The target is the bacterial phosphocarrier protein HPr: MVSRIIEITNKSGLHVRPAARLSKAAEHCSSKVEIVYEGTVINAKSLLNIVSKAIAKGTEVELRCTGTNEEEDLEYMAEAFQNLE

The starting binder is a nanobody: QVQLQESGGGLVQAGGSLRLSCKASGIGSSDLDVTWYRQAPGKERELVALIMDDGYAETVDSVKGRFTISRDNVQNTVYLEMNNLKPEDTAVYYCNAQLDYDTPMYWGQGTQVTVSS

Backbone model:
């Protein structure tokens, strides 16, 4: 398992469209991809789980990747967080 | 500005069906991503289903196979078709929408669904 702290910087936070971009990116990963927010573990491959937490701009979350390609997937997902909107 | 109006709620027996409508009006109302939430007495509002402007739709596991979300772009209306209703589905149902550039979400006033056993 590898992880990185990510600050949510896009204007809209993790609303439906940014969350859809994240979940689609996570679906391309072979790793288990999780977002940790205030002690809650969110399955990043689930659009509904991401949207349900209403995570706002300026929030820090932990991005976790677990699997054979976890380091590559972590970089891929971190880049996806930078390209929301 | 987008305005949302829910309708279609009511009292129904367990096992019955209802179709909720969320009619959107105003600038940009045909390009909205729409979510349905529900709130039972004494509980937090919870997500039920979503549909994106391109027609992609999902429902939460607790209603999967019983609820279907769809949209009619001619009428600017999103539907939540609820089948095999259970008493635990009793709640006020709200539709919610958000534009790409707008941080605040738009909410309807809610429609009551009551499922009797």
């Amino acid at each position: 398992m590898v992880s990185r702290i990510i600050e949510i910087t896009n204007k809209s936070g993790l609303h439906v469209r940014p969350a859809a971009r994240l979940s689609k990116a996570a679906e391309h990963c072979s790793s288990k991809v999780e977002i940790v927010y205030e002690g809650t573990v969110i399955n990043a491959k689930s659009l509904l789980n991401i949207v349900s937490k209403a995570i706002a701009k300026g929030t820090e979350v932990e991005l976790r990747c677990t699997g054979t390609n976890e380091e590559e997937d972590l970089e891929y997902m971190a880049e996806a967080f930078q390209n929301l909107e | 500005q987008v305005q949302l109006q829910e309708s279609g709620g009511g009292l129904v027996q367990a096992g019955g069906s209802l179709r909720l409508s969320c009619k959107a009006s105003g600038i940009g109302s045909s390009d909205l991503d729409v979510t349905w939430y529900r709130q039972a007495p004494g509980k937090e509002r919870e997500l039920v289903a979503l549909i994106m402007d391109d027609g992609y739709a999902e429902t939460v596991d607790s209603v999967k196979g019983r609820f279907t979300i769809s949209r009619d772009n001619v009428q600017n209306t999103v539907y939540l078709e609820m089948n095999n209703l259970k008493p635990e589905d009793t709640a006020v149902y709200y539709c919610n929408a958000q534009l790409d550039y707008d941080t605040p979400m738009y909410w309807g006033q809610g429609t009551q669904v009551t499922v009797s056993s």

The site on HPr has a charged part and a greasy part. Target Arg17 forms salt bridges with binder Asp33, Asp53 and Asp100, while target His15 hydrogen-bonds to binder Gln98. Target Val16, Ala20, Leu47 and Leu48 offer a nonpolar surface, met mainly by the nanobody's CDR2 loop and framework. Numbering runs sequentially along each chain and follows no antibody scheme.

All structures here are computer models, and every effect on binding is predicted from them, not measured. Each step alters the incumbent, the best binder so far.

What happens with serine in place of Leu50 and alanine in place of Glu58 in CDR2, plus isoleucine in place of Leu99 in CDR3? Predicted affinity is lower. Leu50 normally rests against target Leu47 and Leu48, and Glu58 against the latter, while Leu99 has no lasting contact. The variant cannot be placed reliably, but smaller side chains plausibly leave those target leucines poorly covered.

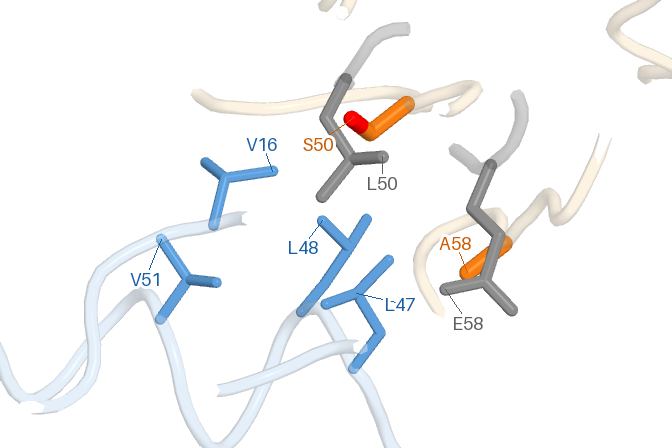
Serine in place of Leu50 and alanine in place of Glu58, with old side chains gray, new ones orange, and target residues including Leu47 and Leu48 blue. Each close-up shows one of several predicted models, with close polar atoms joined by dashes; the text counts only contacts that most of the models share.

How does lysine in place of Tyr56, in CDR2, fare? Predicted affinity is about the same, and the incumbent stays. The tyrosine leans on target Leu47, whereas lysine finds no regular partner, so that ring contact seems dispensable.

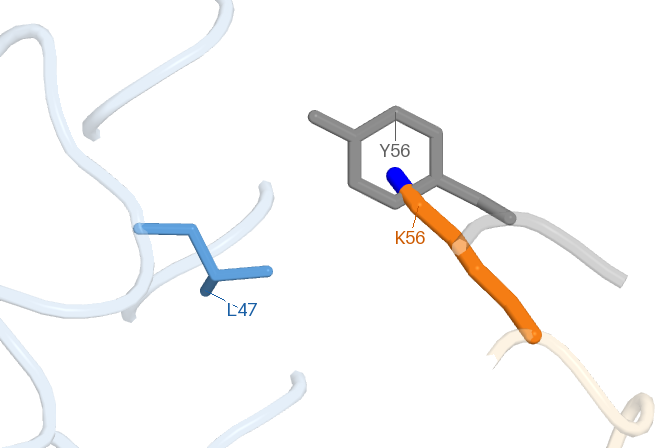
Lysine in place of Tyr56, beside target Leu47.

What about phenylalanine in place of Asp33 in CDR1, with lysine in place of Gln98 and arginine in place of Asp100 in CDR3? This is a far poorer predicted binder, with no trustworthy pose. It gives up acidic partners of target Arg17 and the glutamine bonded to target His15. Adding positive charges near an arginine probably compounds the loss.

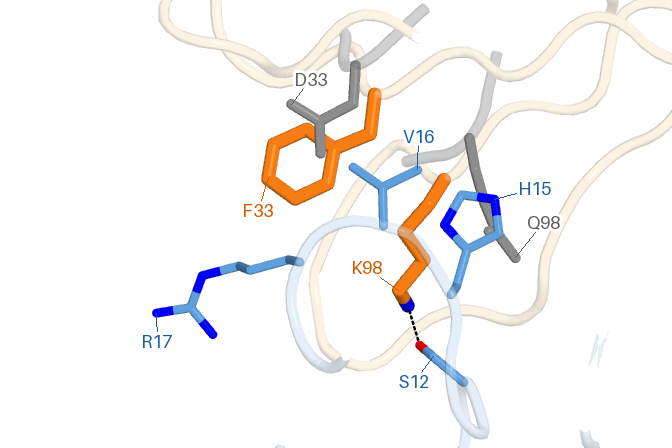
Phenylalanine in place of Asp33 and lysine in place of Gln98, with target His15, Val16 and Arg17.

What does serine in place of Glu58 do? It leaves predicted affinity essentially unchanged and is not kept. Both residues lie against target Leu48, suggesting that this contact needs neither length nor charge.

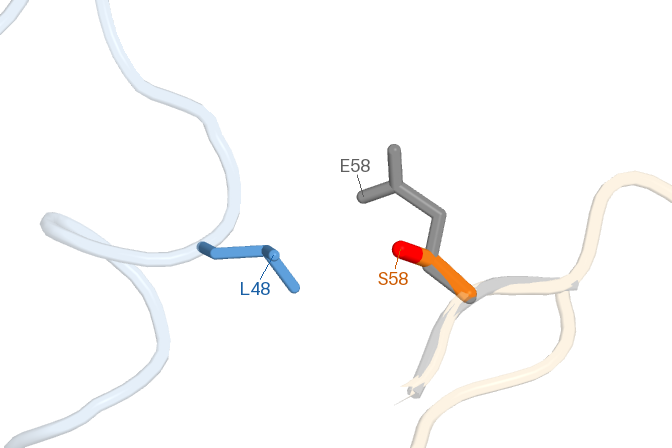
Serine in place of Glu58 by target Leu48, with the old binder overlaid on the new pose.

And glutamine in place of Tyr101, in CDR3? The result is a poorer predicted binder. Tyrosine only grazes target Lys11 and the variant's pose is uncertain, so the contacts do not explain the drop.

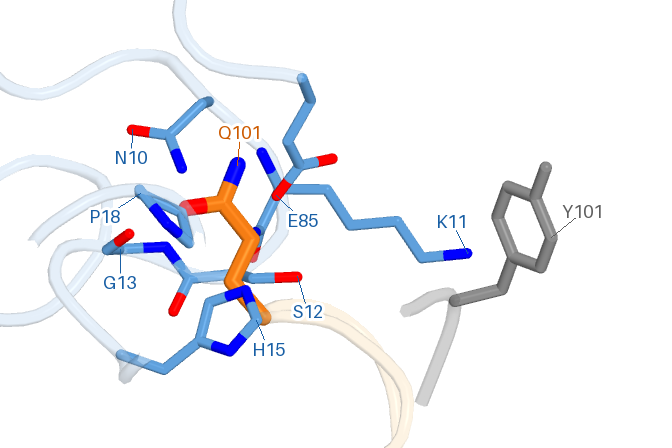
Glutamine in place of Tyr101, overlaid on the earlier pose near target Lys11, Ser12 and Pro18.

What follows from asparagine in place of Asp100? Predicted affinity is lower, and no dependable pose emerges. Asparagine is close to aspartate in shape but neutral, so the likely cost is the salt bridge to target Arg17.

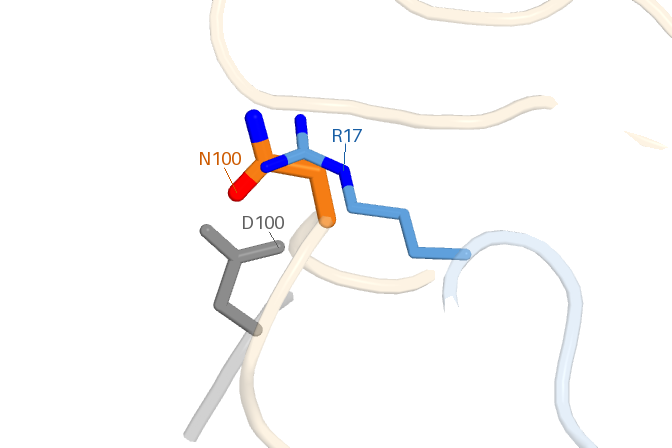
Asparagine in place of Asp100, overlaid on the earlier pose beside target Arg17.

How does the design respond to lysine in place of Leu50? It becomes a much poorer predicted binder. Leucine covers target Leu47 and Leu48, which offer nothing to offset a buried charge. That is a plausible cause, although the variant's placement is unresolved.

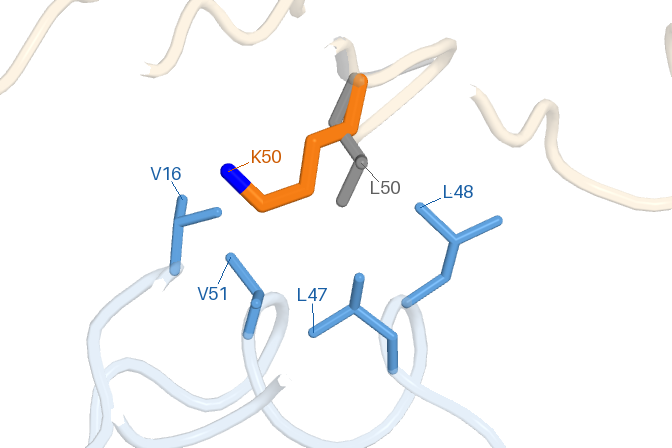
Lysine in place of Leu50, overlaid on the earlier pose with target Val16, Leu47, Leu48 and Val51.

What comes of glycine in place of Thr103, in CDR3? Predicted affinity is higher, making this the incumbent. Neither residue holds on to the target, but their neighbors gain contacts: Tyr101 hydrogen-bonds to the backbone of target Leu84, and Asp102 to both backbone and side chain of target Ser12. Gln98 loses its bond to target His15. Glycine's flexibility may let the loop settle differently.

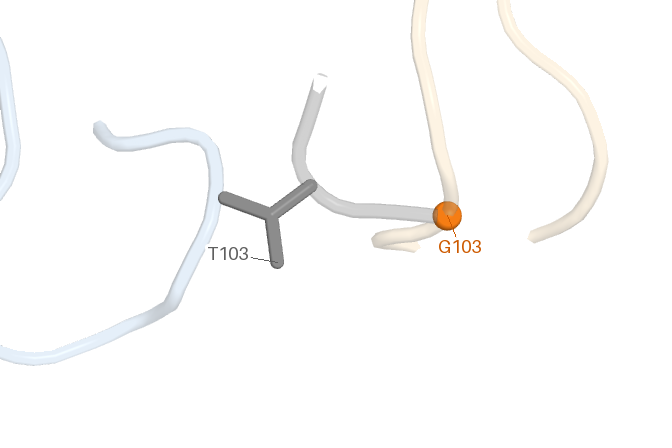
Glycine in place of Thr103, with the old binder overlaid on the new pose.

Where do isoleucine in place of Leu50, glutamate in place of Thr59 in CDR2, and glutamine in place of Tyr101 lead? To far lower predicted affinity and an uncertain pose. In the incumbent, Tyr101 now nestles against target Arg17, Pro18, Arg21 and Leu84, while Thr59 merely brushes target Leu48. Losing the ring could matter, as could reshaping position 50, but the effects cannot be separated.

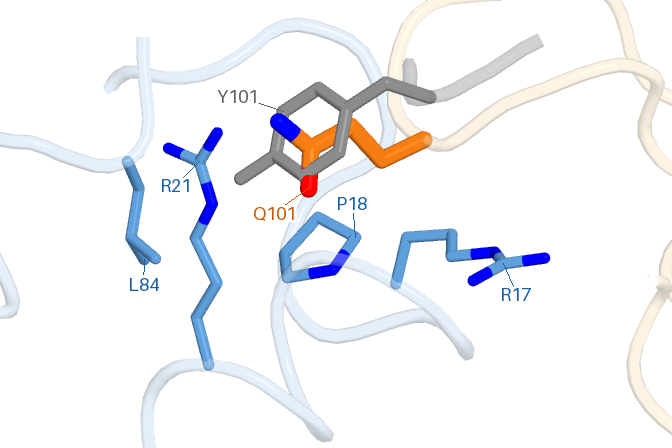
Glutamine in place of Tyr101, overlaid on the earlier pose with target Arg17, Pro18, Arg21 and Leu84.

What if the step is lysine in place of Leu50, glutamine in place of Thr59 and phenylalanine in place of Tyr101? Predicted affinity is far lower, with no reliable placement. Lysine facing the target's leucines already makes a much poorer predicted binder alone, so little can be learned about the other replacements.

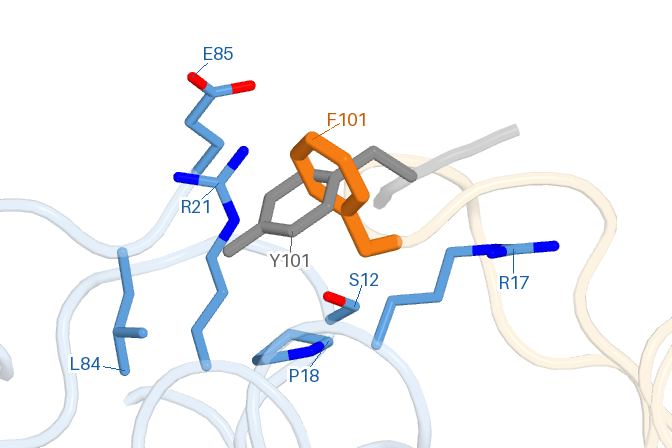
Phenylalanine in place of Tyr101, with target Arg17, Pro18, Arg21 and Leu84.

How about methionine in place of Asp33, glycine in place of Leu50 and asparagine in place of Gln98? Together they make a poorer predicted binder. Methionine touches target Val16 and Leu47 but cannot replace the salt bridge to Arg17. Glycine scarcely reaches target Leu48, and position 98 trades target Ser12 and His15 for Val16. The pose moves, and the binder's own Leu47 parts from target Val51 and Ser52. The new packing apparently fails to repay these losses.

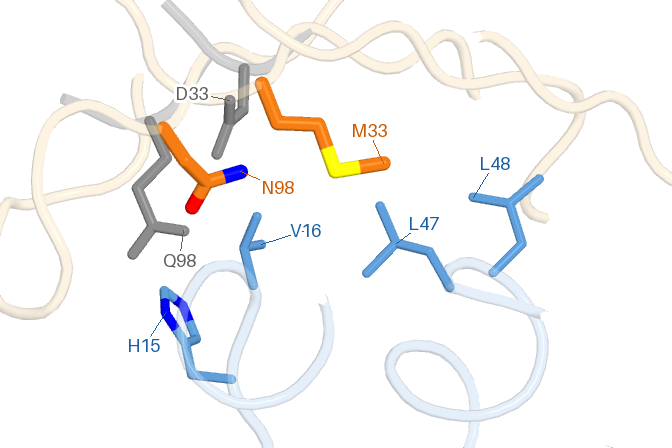
Methionine in place of Asp33 and asparagine in place of Gln98 near target His15, Val16 and Leu47, with the old binder overlaid on the new pose.

What is the effect of tyrosine in place of Thr35, asparagine in place of Asp53 and alanine in place of Asp102, one in each CDR? Predicted affinity is much lower, and the pose is in doubt. The step removes a charge paired with target Arg17 and a side chain bonding to target Lys11 and Ser12. It also adds bulk where threonine just skims target His15 and Val16. Any of these could contribute.

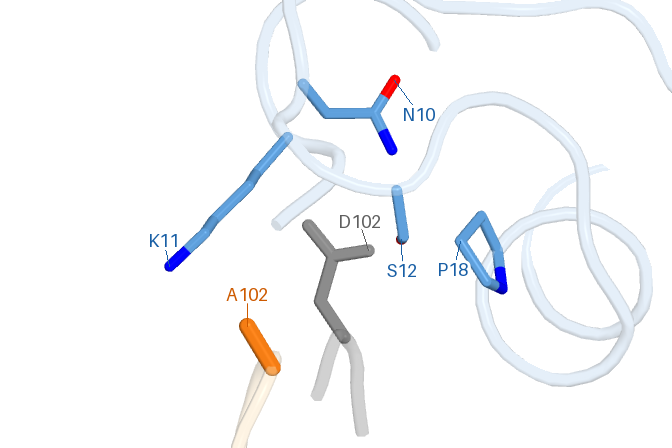
Alanine in place of Asp102, with target Asn10, Lys11, Ser12 and Pro18.

What does proline in place of Met105, in CDR3, bring? A better predicted binder, which becomes the incumbent. Methionine meets target His15, and proline meets both His15 and Ser12. As the pose shifts, framework Tyr37 hydrogen-bonds to the backbone of target Val51, framework Glu44 pairs with target Lys53, and Leu50 reaches target Val16. Binder Asp33 loses some packing and Gln98 a hydrogen bond. Proline's rigid ring may favor a loop shape that brings the framework closer.

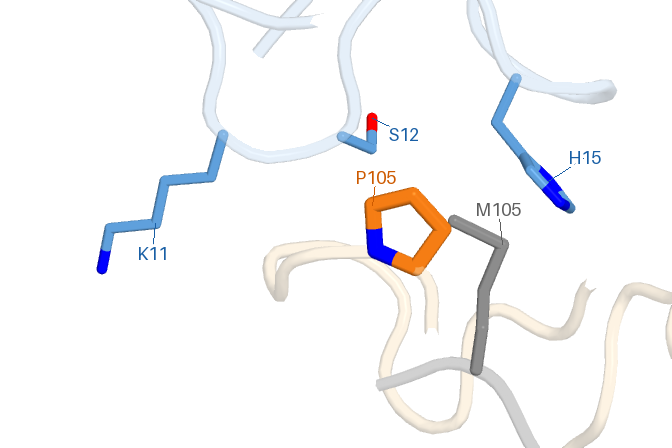
Proline in place of Met105, with target Lys11, Ser12 and His15.

How do tyrosine in place of Asp53, valine in place of Thr59 and isoleucine in place of Gly103 compare? Predicted affinity holds roughly level, so the incumbent remains. Tyrosine lies against target Arg17, perhaps making up for the lost salt bridge. Positions 59 and 103 stay at the fringe, while Gln98 gains contact with target Ser12 and Asp102 a bond to target Lys11.

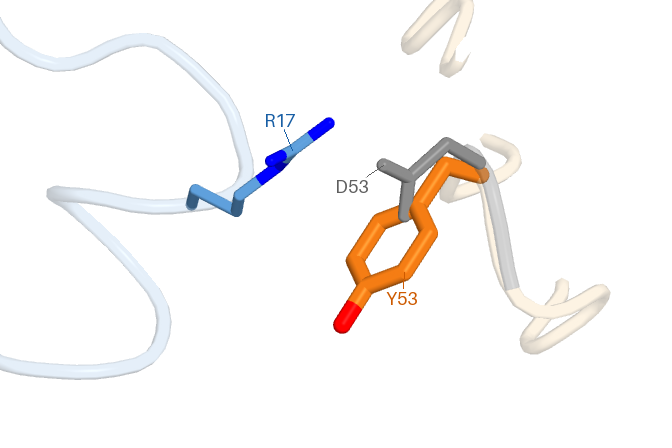
Tyrosine in place of Asp53, beside target Arg17.

What happens in CDR3 with glycine in place of Gln98, phenylalanine in place of Tyr101 and threonine in place of Gly103? Predicted affinity is higher, and all three carry forward, restoring the original threonine. Tyr101 has lacked a stable contact since the proline arrived. Phe101 fits against target Arg17, Pro18, Arg21, Leu84 and Glu85, and its backbone hydrogen-bonds with target Asn10, Lys11 and Ser12. Gly98 largely lets go of target His15, while the backbones of binder Asp31 and Leu99 gain bonds to target Arg17. Glycine may free the loop to seat the ring, though no single replacement can take the credit.

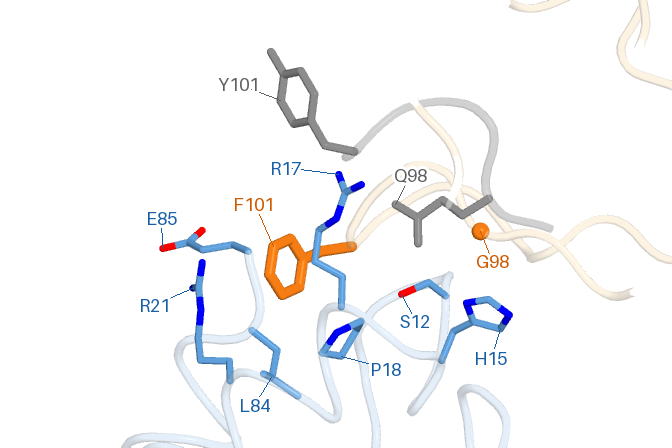
Phenylalanine in place of Tyr101 and glycine in place of Gln98 near target His15, Pro18 and Arg21, with the old binder overlaid on the new pose.

What about tryptophan in place of Leu50? This is a far poorer predicted binder. Tryptophan touches the same target residues as leucine, namely Val16, Leu47 and Leu48. Yet Met52 loses target Ala20, Glu58 loses target Leu48, and Asp31 loses its bond to target Arg17. The bulky ring seems to prop the surfaces apart.

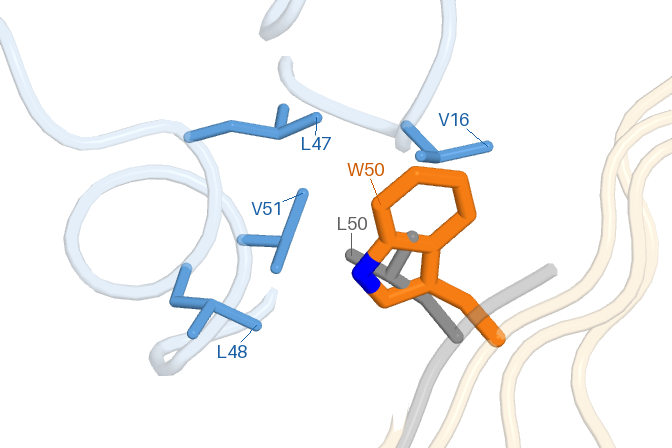
Tryptophan in place of Leu50, with target Val16, Leu47, Leu48 and Val51.

What results from histidine in place of Thr59, aspartate in place of Gly98 and valine in place of Leu99? Predicted affinity hardly moves, and none is kept. Aspartate bonds to target Ser12 and rests on His15, while position 59 stays peripheral. However, binder residues 31 and 99 lose backbone bonds to target Arg17, and Asp100 loses its bond to target Ser12. Gains and losses appear to cancel.

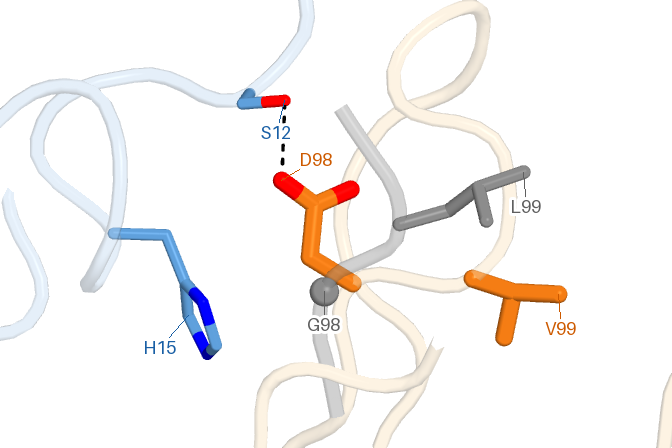
Aspartate in place of Gly98 and valine in place of Leu99, with target Ser12 and His15.

What do serine in place of Tyr56, glutamate in place of Gly98 and tryptophan in place of Phe101 produce? A far poorer predicted binder, whose position on the target is unclear. Tyr56 and Gly98 only graze target Leu47 and His15, respectively, whereas Phe101 sits among target Arg17, Pro18, Arg21, Leu84 and Glu85. Tryptophan may be too large for that niche, though the other replacements could share the blame.

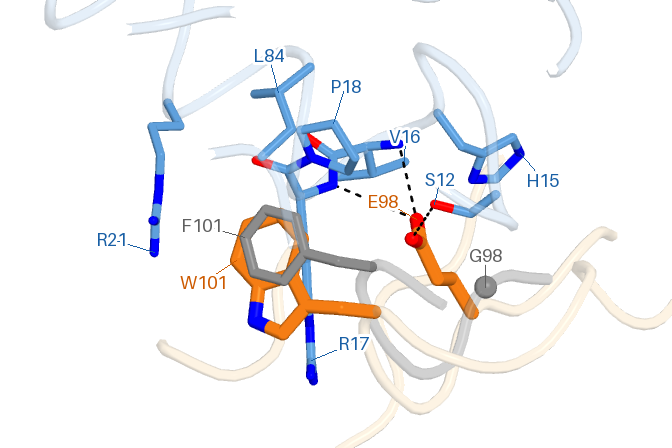
Tryptophan in place of Phe101 and glutamate in place of Gly98, with target His15, Arg17, Pro18, Arg21 and Leu84.

How does the binder fare with glycine in place of Ser30 in CDR1, plus glutamate in place of Met52 and aspartate in place of Glu58 in CDR2? It is a better predicted binder and takes over as incumbent. Position 30 has no consistent contact either way. Glu52 keeps methionine's contact with target Val16 but not Ala20, Asp58 still meets target Leu48, and Leu50 slips off target Val16. These contacts do not explain the gain, although extra negative charge may suit the region around target Arg17.

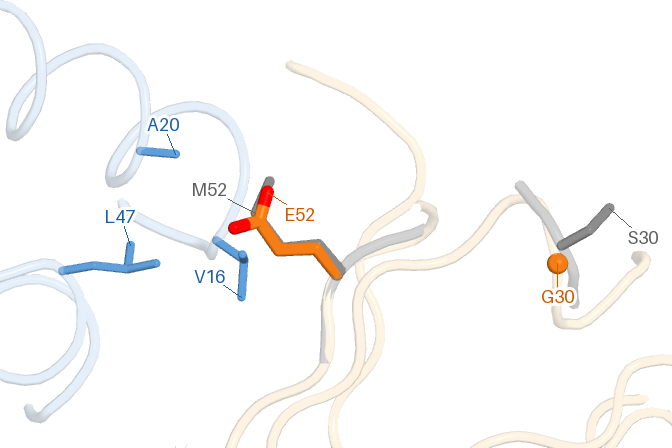
Glutamate in place of Met52 and glycine in place of Ser30, with target Val16, Ala20 and Leu47.

This incumbent is the best design overall and a far better predicted binder than the start, from which it differs by Gly30, Glu52, Asp58, Gly98, Phe101 and Pro105: QVQLQESGGGLVQAGGSLRLSCKASGIGSGDLDVTWYRQAPGKERELVALIEDDGYADTVDSVKGRFTISRDNVQNTVYLEMNNLKPEDTAVYYCNAGLDFDTPPYWGQGTQVTVSS

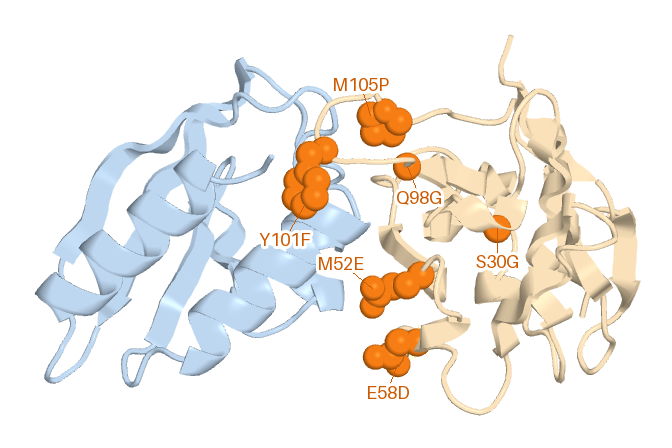
The whole final complex, with the target pale blue, the binder pale orange and the side chains that differ from the start as orange spheres.

Against HPr, the predictions favor acidic side chains around target Arg17, supplied here by binder Asp33 and Asp53, and a medium-sized nonpolar one, Leu50, over target Leu47 and Leu48. In CDR3 they favor a single aromatic ring at 101 beside target Pro18 and Arg21, a hydrogen-bond acceptor such as Asp102 by the backbone of target Lys11, and proline at 105 against target Ser12 and His15. Loop shape seems to matter too, since many of the hydrogen bonds come from the binder's backbone. The framework extends the interface, with binder Tyr37, Glu44, Leu47 and Trp107 meeting the target stretch from Leu48 to Ala54. Binder positions 56 and 58 tolerate some change.

The predictions disfavor lysine or tryptophan at binder position 50, and every step that gives up that leucine yields a poorer predicted binder. They also disfavor glutamine at 101 and, at least in the starting pose, neutralizing Asp100. Positive charges near target Arg17 and tryptophan at 101 look unfavorable as well, though that evidence comes only from combined replacements.